# Designing a minibinder for small nuclear ribonucleoprotein G

The surface this minibinder covers on small nuclear ribonucleoprotein G takes in a beta strand, the side chains of neighbouring strands, a short helix and the loop at the start of the chain. All structures and outcomes here are computed, and none has been checked by experiment.

Target sequence: MSKSGQPPDLKKYMDLKLMIKLNANRVVVGVLRGFDQFMNLVLDNTMEISGNERTEIGMVVIRGNSVAMIEALEPVAPRAQ

Starting binder, 86 residues: SKILNVIIFLRKAKSNEIRREDIQLLKDHIEEAKEKPSDLRVEAEVEIVDDYGVETGMYKFDNVKKFIKYLRMLIRELEREIEENQ

The predicted pose of the binder on its target:
Amino acid sequence: MSKSGQPPDLKKYMDLKLMIKLNANRVVVGVLRGFDQFMNLVLDNTMEISGNERTEIGMVVIRGNSVAMIEALEPVAPRAQ
Amino acid sequence: SKILNVIIFLRKAKSNEIRREDIQLLKDHIEEAKEKPSDLRVEAEVEIVDDYGVETGMYKFDNVKKFIKYLRMLIRELEREIEENQ
Repeated sequence: MSKSGQPPDLKKYMDLKLMIKLNANRVVVGVLRGFDQFMNLVLDNTMEISGNERTEIGMVVIRGNSVAMIEALEPVAPRAQ
Repeated sequence: SKILNVIIFLRKAKSNEIRREDIQLLKDHIEEAKEKPSDLRVEAEVEIVDDYGVETGMYKFDNVKKFIKYLRMLIRELEREIEENQ
């Protein structure tokens, strides 16, 4: 299954803890509170991970063009058809 | 059974330097995936941004090894593009 021209649907990730890899090898972990069609994200309780260092950075907005990967750290509830 | 849900963004870009960054991202994903349970199912959305727009594919893998094989295939495609744009 594949589609062209549609961004990934983040509704199923709302309020879940996510690991997000950004450009320049930056990694953050936070709870998804909002998003838009350009993948700009609002994360809450966000922690930035750099090697062995972890820094709490609170609530942040992540620009969509800096997002390289999103991984759900909690179960994603399936939507019935 | 547990499912790993990921979204991967590749920025098929105007330069070989950005293609090399995507390759390193995929290599890092492979190393992380090797540490997951081997029978973990994977649902991956792959978004590719190129000069003409955004394309998204959705892929389901029965286990981590199949997911890793897919990531290696993406790496080889990027390597081929680097050769084509020398």

The binder's first strand pairs with the target, making backbone hydrogen bonds from its Asn5, Ile7 and Phe9 to target Ala72, Ile70 and Ala68. Its first helix and two more strands add contacts nearby. Each candidate makes edits to the working design, the best binder so far, which at first is the starting sequence.

1. Problem: What do H29D and T56Q do together? Solution: The modelled interface deteriorates sharply. Binder His29, in the first helix, rests against target Lys21 and Met69, while binder Thr56, in the third strand, hydrogen bonds to the backbone of target Gln6. The candidate has no reliable placement, and neither edit can be blamed alone.

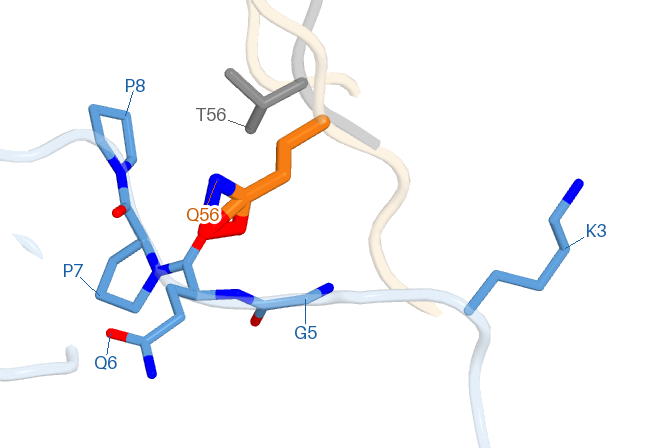
T56Q near target Gln6, Pro7 and Pro8, with the old side chain gray, the new one orange and target residues blue. Each close-up shows one of several predicted models, with close polar atoms joined by dashes; some don't hold up in repeat predictions, and the text doesn't count them.

2. Problem: How does I7V fare alongside K60F? Solution: There is a large deterioration in the modelled interface. Binder Ile7 nestles against target Pro8, Tyr13 and Ile70, whereas binder Lys60, in the third strand, has no lasting contact. Valine may underfill that hydrophobic site, but the candidate's position is uncertain and the edits are not separated.

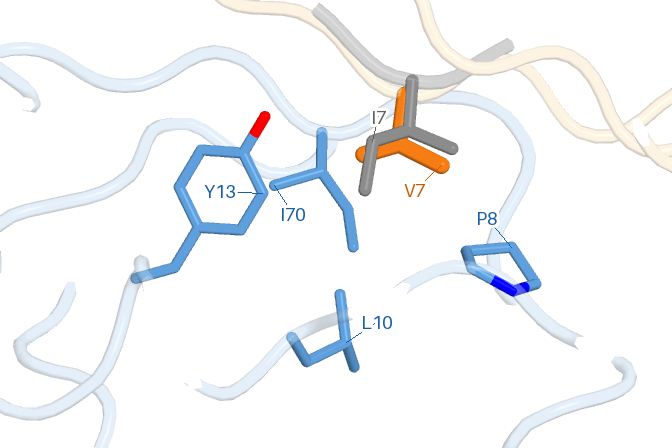
I7V among target Pro8, Leu10, Tyr13 and Ile70.

3. Problem: What follows from K12E with V54D? Solution: The modelled interface deteriorates badly, leaving no trustworthy arrangement. Binder Lys12, in a loop, has no regular partner, and binder Val54, in the third strand, only grazes target Ser4 and Gly5. Both edits make the binder more negative, but these sparse contacts do not explain the loss.

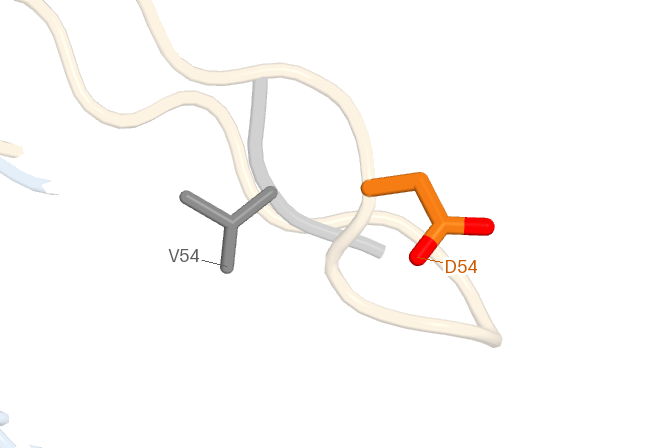
V54D, with no target residue close enough to draw.

4. Problem: What does the charge reversal E17K do? Solution: The modelled interface holds level, and the edit is not kept. Neither side chain engages the target from this spot in the first helix. Elsewhere, binder Glu45 loses its salt bridge to target Lys12, apparently at little cost.

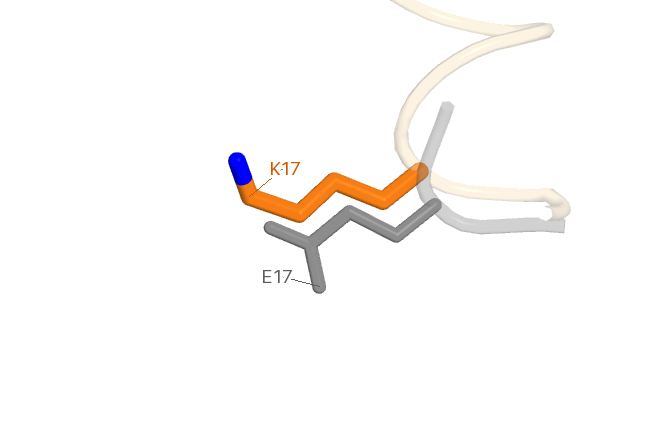
E17K, with no target residue in range.

5. Problem: How does the first strand respond to L4I? Solution: The modelled interface is essentially unchanged, so leucine stays. Both side chains lie against target Glu71, plausibly because they are alike in size and chemistry. Binder Leu25 gains contact with target Met69, without evident benefit.

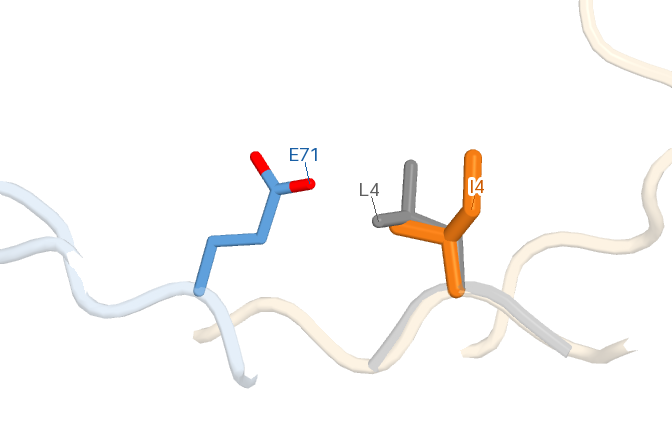
L4I beside target Glu71.

6. Problem: What happens with I7N? Solution: The modelled interface deteriorates severely, and the binder can no longer be placed with confidence. Asparagine brings a polar amide where isoleucine meets target Pro8, Tyr13 and Ile70. Burying it there probably sacrifices hydrogen bonds to water without replacing them.

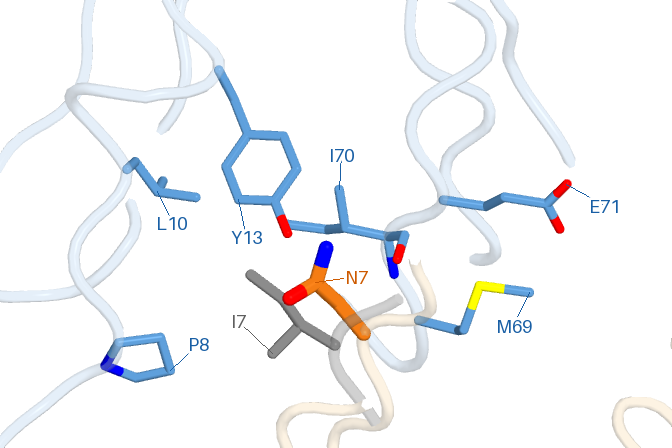
I7N with target Pro8, Tyr13, Met69 and Ile70.

7. Problem: What comes of pairing E45R with E55N? Solution: A steep deterioration leaves the modelled interface ill defined. Binder Glu45, in the second strand, touches target Pro8 and forms a salt bridge with target Lys12; binder Glu55 just brushes target Lys3. Removing two acids and adding an arginine near these lysines may be electrostatically unfavorable, though each edit's share is unknown.

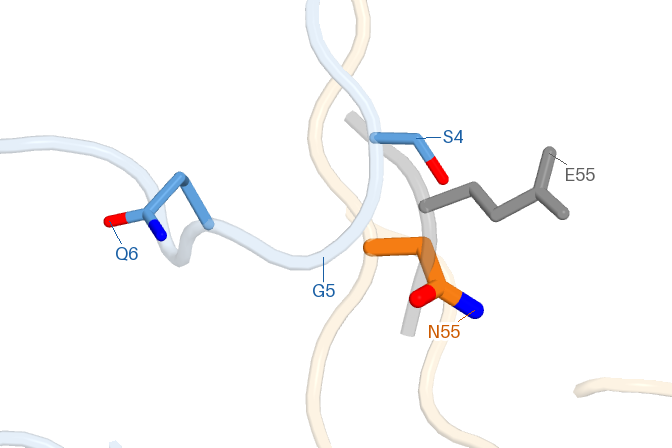
E55N near target Ser4, Gly5 and Gln6.

8. Problem: What is the effect of I7F? Solution: The modelled interface deteriorates greatly, with no dependable docking. Phenylalanine remains hydrophobic, but its broad, rigid ring presumably fits poorly in the space isoleucine occupies between target Pro8, Tyr13 and Ile70.

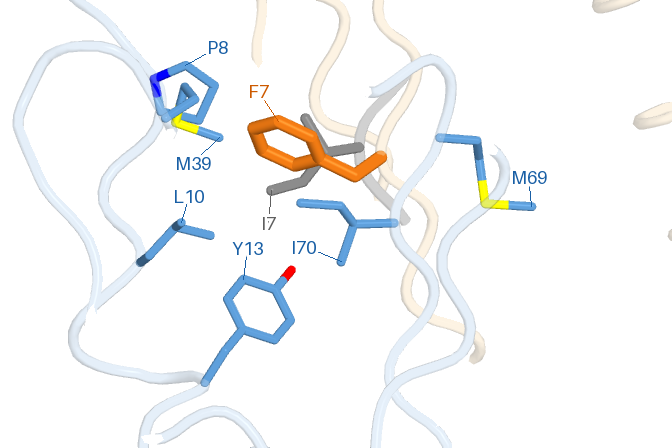
I7F among target Pro8, Tyr13, Met39 and Ile70.

9. Problem: How does I7W compare with the working design? Solution: Again the modelled interface deteriorates sharply, and no clear arrangement replaces isoleucine's packing. With smaller, polar and aromatic replacements all faring badly (valine in a double edit), the site around target Tyr13 and Ile70 seems to select for shape as well as hydrophobicity.

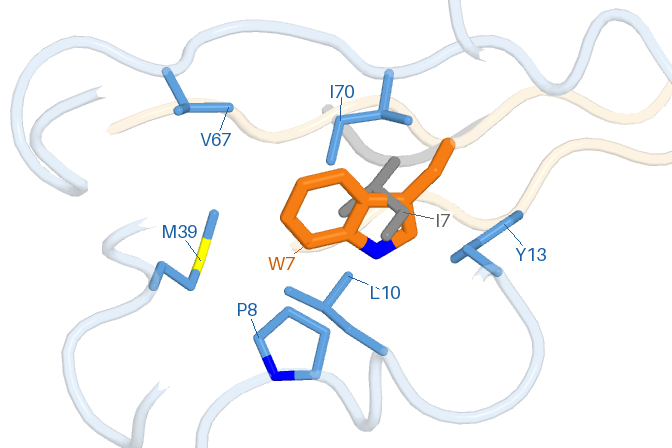
I7W among target Pro8, Tyr13, Val67 and Ile70.

10. Problem: What do E32F and T56Y bring? Solution: The modelled interface deteriorates. In the binder's first helix, Phe32 touches target Met19, giving up glutamate's salt bridge to target Lys21 and its like-charge approach to target Glu71. Binder Tyr56 lies along target Gly5 to Pro8, with a backbone hydrogen bond to target Ser4 in place of threonine's bond to Gln6. Binder Glu45 gains a hydrogen bond to target Tyr13, while binder Leu25 leaves target Ala68. The new packing may not repay the losses, but neither edit is isolated.

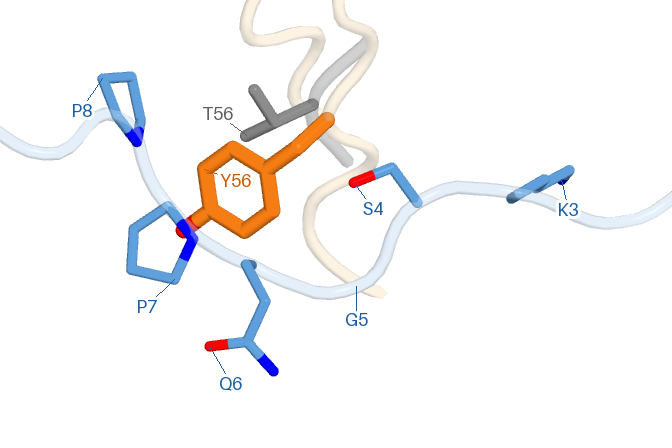
T56Y alongside target Lys3 through Pro8.

11. Problem: What does G57I do in the third strand? Solution: It makes the modelled interface deteriorate. Glycine has no stable contact, whereas isoleucine reaches target Met1. The salt bridge from binder Glu45 to target Lys12 disappears, but candidate 4 tolerates that loss, so the backbone here may simply prefer glycine's freedom.

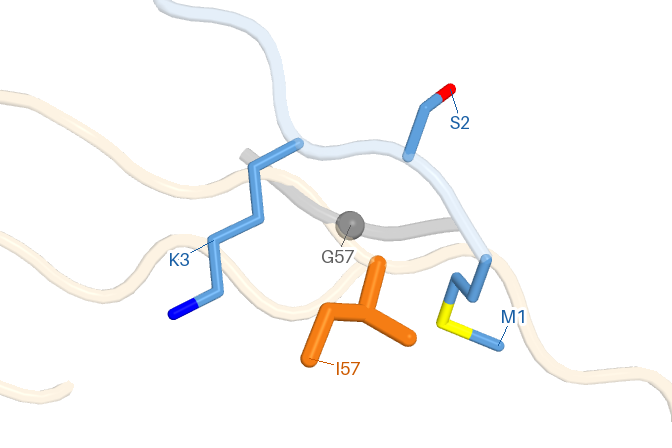
G57I near target Met1, Ser2 and Lys3.

12. Problem: What is the result of E55H? Solution: The modelled interface deteriorates heavily, and the binder's position becomes unreliable. Binder Glu55 only skims target Lys3, yet both candidates that remove this acid fare badly. Attraction to the lysine may matter more than the light contact suggests.

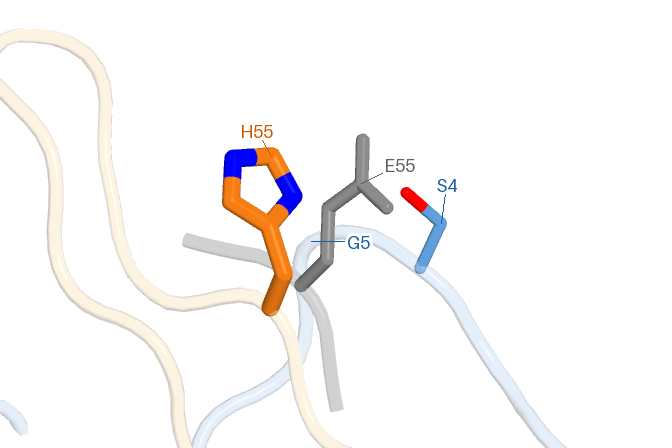
E55H beside target Ser4 and Gly5.

13. Problem: How do L4G and R11P play out? Solution: Deterioration of the modelled interface is severe, with no convincing placement. Binder Leu4 leans on target Glu71, and binder Arg11, in a loop, lightly meets target Asn23. Glycine could loosen the pairing strand and proline could constrain the loop after it; either or both may be responsible.

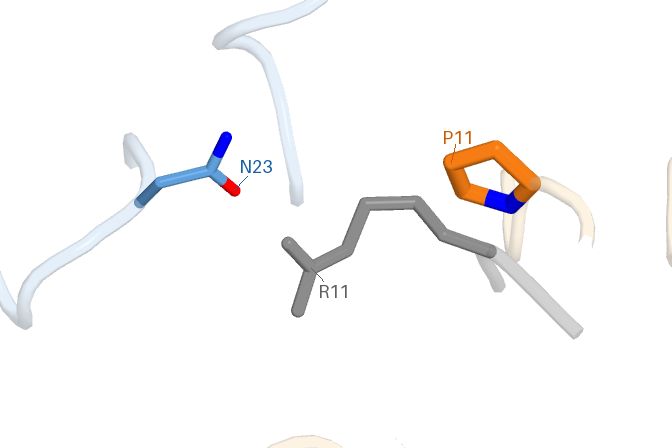
R11P near target Asn23.

14. Problem: What does A33L do in the first helix? Solution: The modelled interface improves, and A33L enters the working design. Neither alanine nor leucine keeps contact with the target, but binder Leu25 now meets target Met69 and binder Tyr59 meets target Met1. The effect looks indirect, perhaps arising from altered packing within the binder.

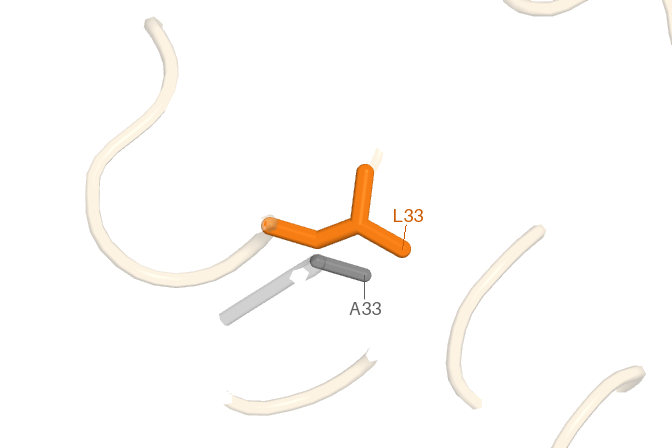
A33L, with no target residue near enough to show.

15. Problem: What happens when D22N removes a charge from the same helix? Solution: The modelled interface deteriorates, so aspartate stays. Neither residue engages the target directly. Binder Leu25 loses target Lys21 and Met69, while binder His29 and Glu32 settle against that lysine, suggesting an unhelpful shift of the helix.

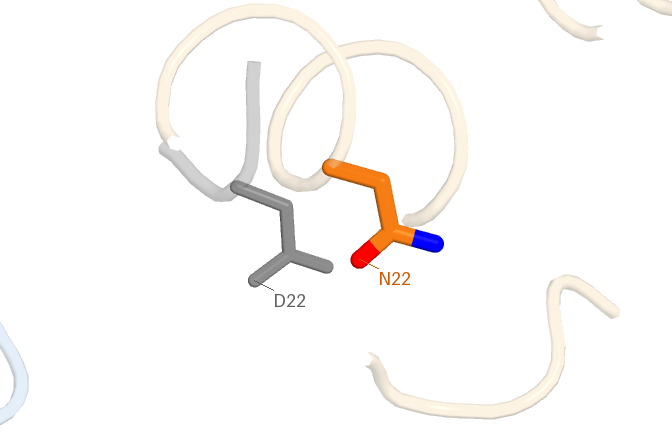
D22N, with no target residue within drawing distance.

16. Problem: What do I3T and E17K do in combination? Solution: The modelled interface improves, and both join A33L in the working design. Neither position holds a target contact before or after, though binder Thr56 gains packing against target Pro8. E17K alone is neutral in candidate 4, which hints at a role for the first-strand edit I3T, but that comparison lacks A33L. The contacts leave the cause unclear.

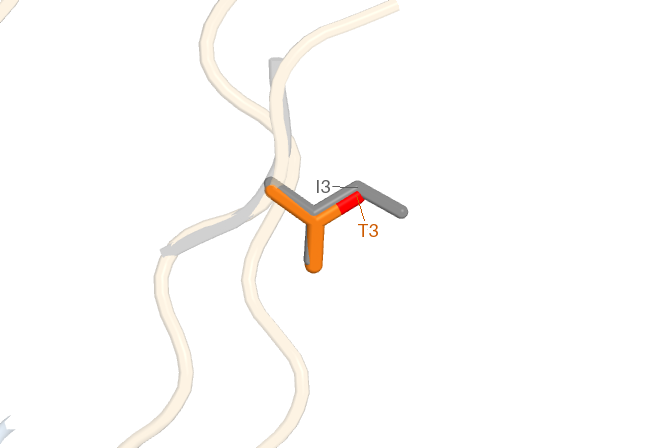
I3T, with no target residue close enough to appear.

17. Problem: How does the loop respond to R11K? Solution: The modelled interface deteriorates sharply. In the current working design, Arg11 rests on target Asn65 and hydrogen bonds to the backbones of target Gly64 and Val67. Lysine keeps the other contacts but loses Gly64, and binder Thr56 slips off target Pro8. Arginine's branched tip probably bridges backbone oxygens in a way that lysine's single amine does not.

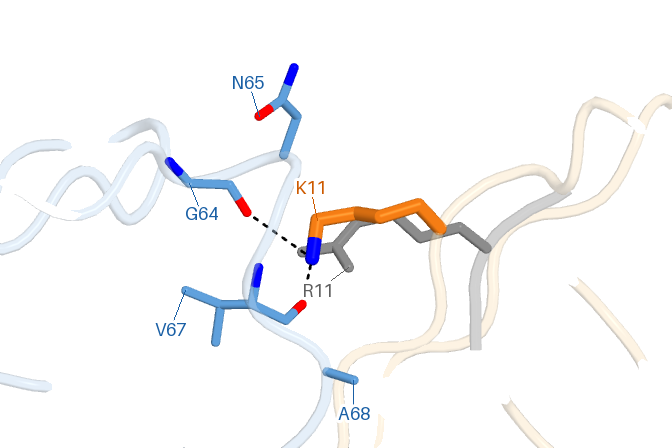
R11K with target Gly64, Asn65, Val67 and Ala68.

18. Problem: What comes of L25H in the first helix? Solution: This edit makes the modelled interface deteriorate. Leucine lies against target Lys21 and Met69, while histidine meets target Ala68 instead. A polar ring is likely a poorer match for methionine and the hydrocarbon stem of lysine.

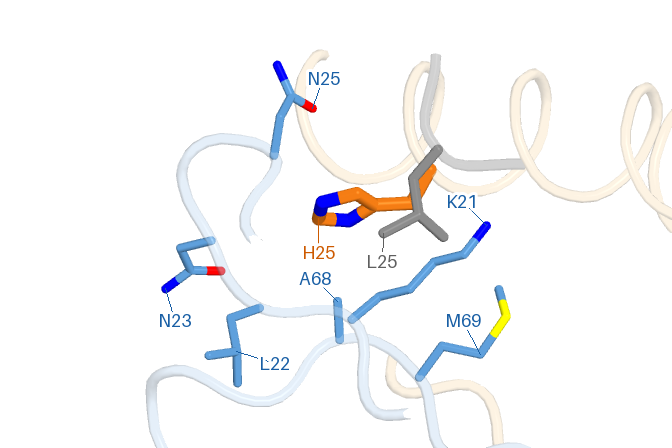
L25H near target Lys21, Ala68 and Met69.

19. Problem: What does N5F do on the pairing strand? Solution: The modelled interface deteriorates. Like asparagine, phenylalanine touches target Tyr13 and Val76 and makes a backbone hydrogen bond with target Ala72. Binder Thr56 even gains target Pro7, so the contacts do not account for the decline.

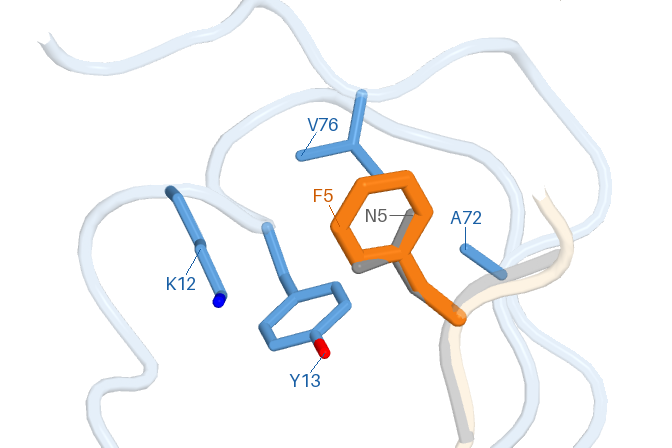
N5F among target Lys12, Tyr13, Ala72 and Val76.

The best design overall is candidate 16, carrying I3T, E17K and A33L. Its interface is confidently predicted and greatly improved over the start, although none of the edited residues keeps contact with the target.

Final binder: SKTLNVIIFLRKAKSNKIRREDIQLLKDHIEELKEKPSDLRVEAEVEIVDDYGVETGMYKFDNVKKFIKYLRMLIRELEREIEENQ

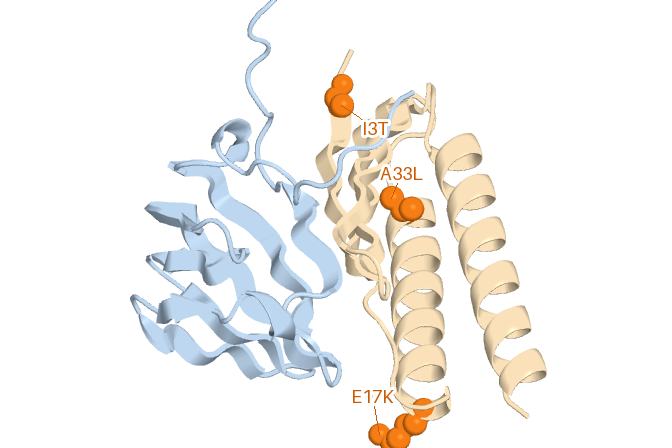
The whole final complex, with the target pale blue, the binder pale orange and side chains that differ from the start as orange spheres.

Against this target, the predictions favor a binder strand that pairs through positions 5, 7 and 9 with target Ala72, Ile70 and Ala68. Binder position 7 prefers isoleucine to polar or aromatic replacements, and position 5 prefers asparagine to phenylalanine. Binder Phe9, never varied, covers a hydrophobic patch that includes target Pro8, Met39 and Val67.

Around that strand, the predictions favor binder Arg11 for reaching the target backbone and binder Leu25 against target Lys21 and Met69. Charges are largely complementary: binder Glu32, Lys36, Glu45 and Glu55 pair with target Lys21, Glu71, Lys12 and Lys3, respectively, though of those binder residues only Glu55 is tested alone. Binder Thr56 holds the target's opening loop through hydrogen bonds and packing. Positions just outside the interface are worth exploring, but the models argue against neutralizing binder Asp22 or Glu55, putting bulk at binder Gly57, or treating lysine as a substitute for binder Arg11.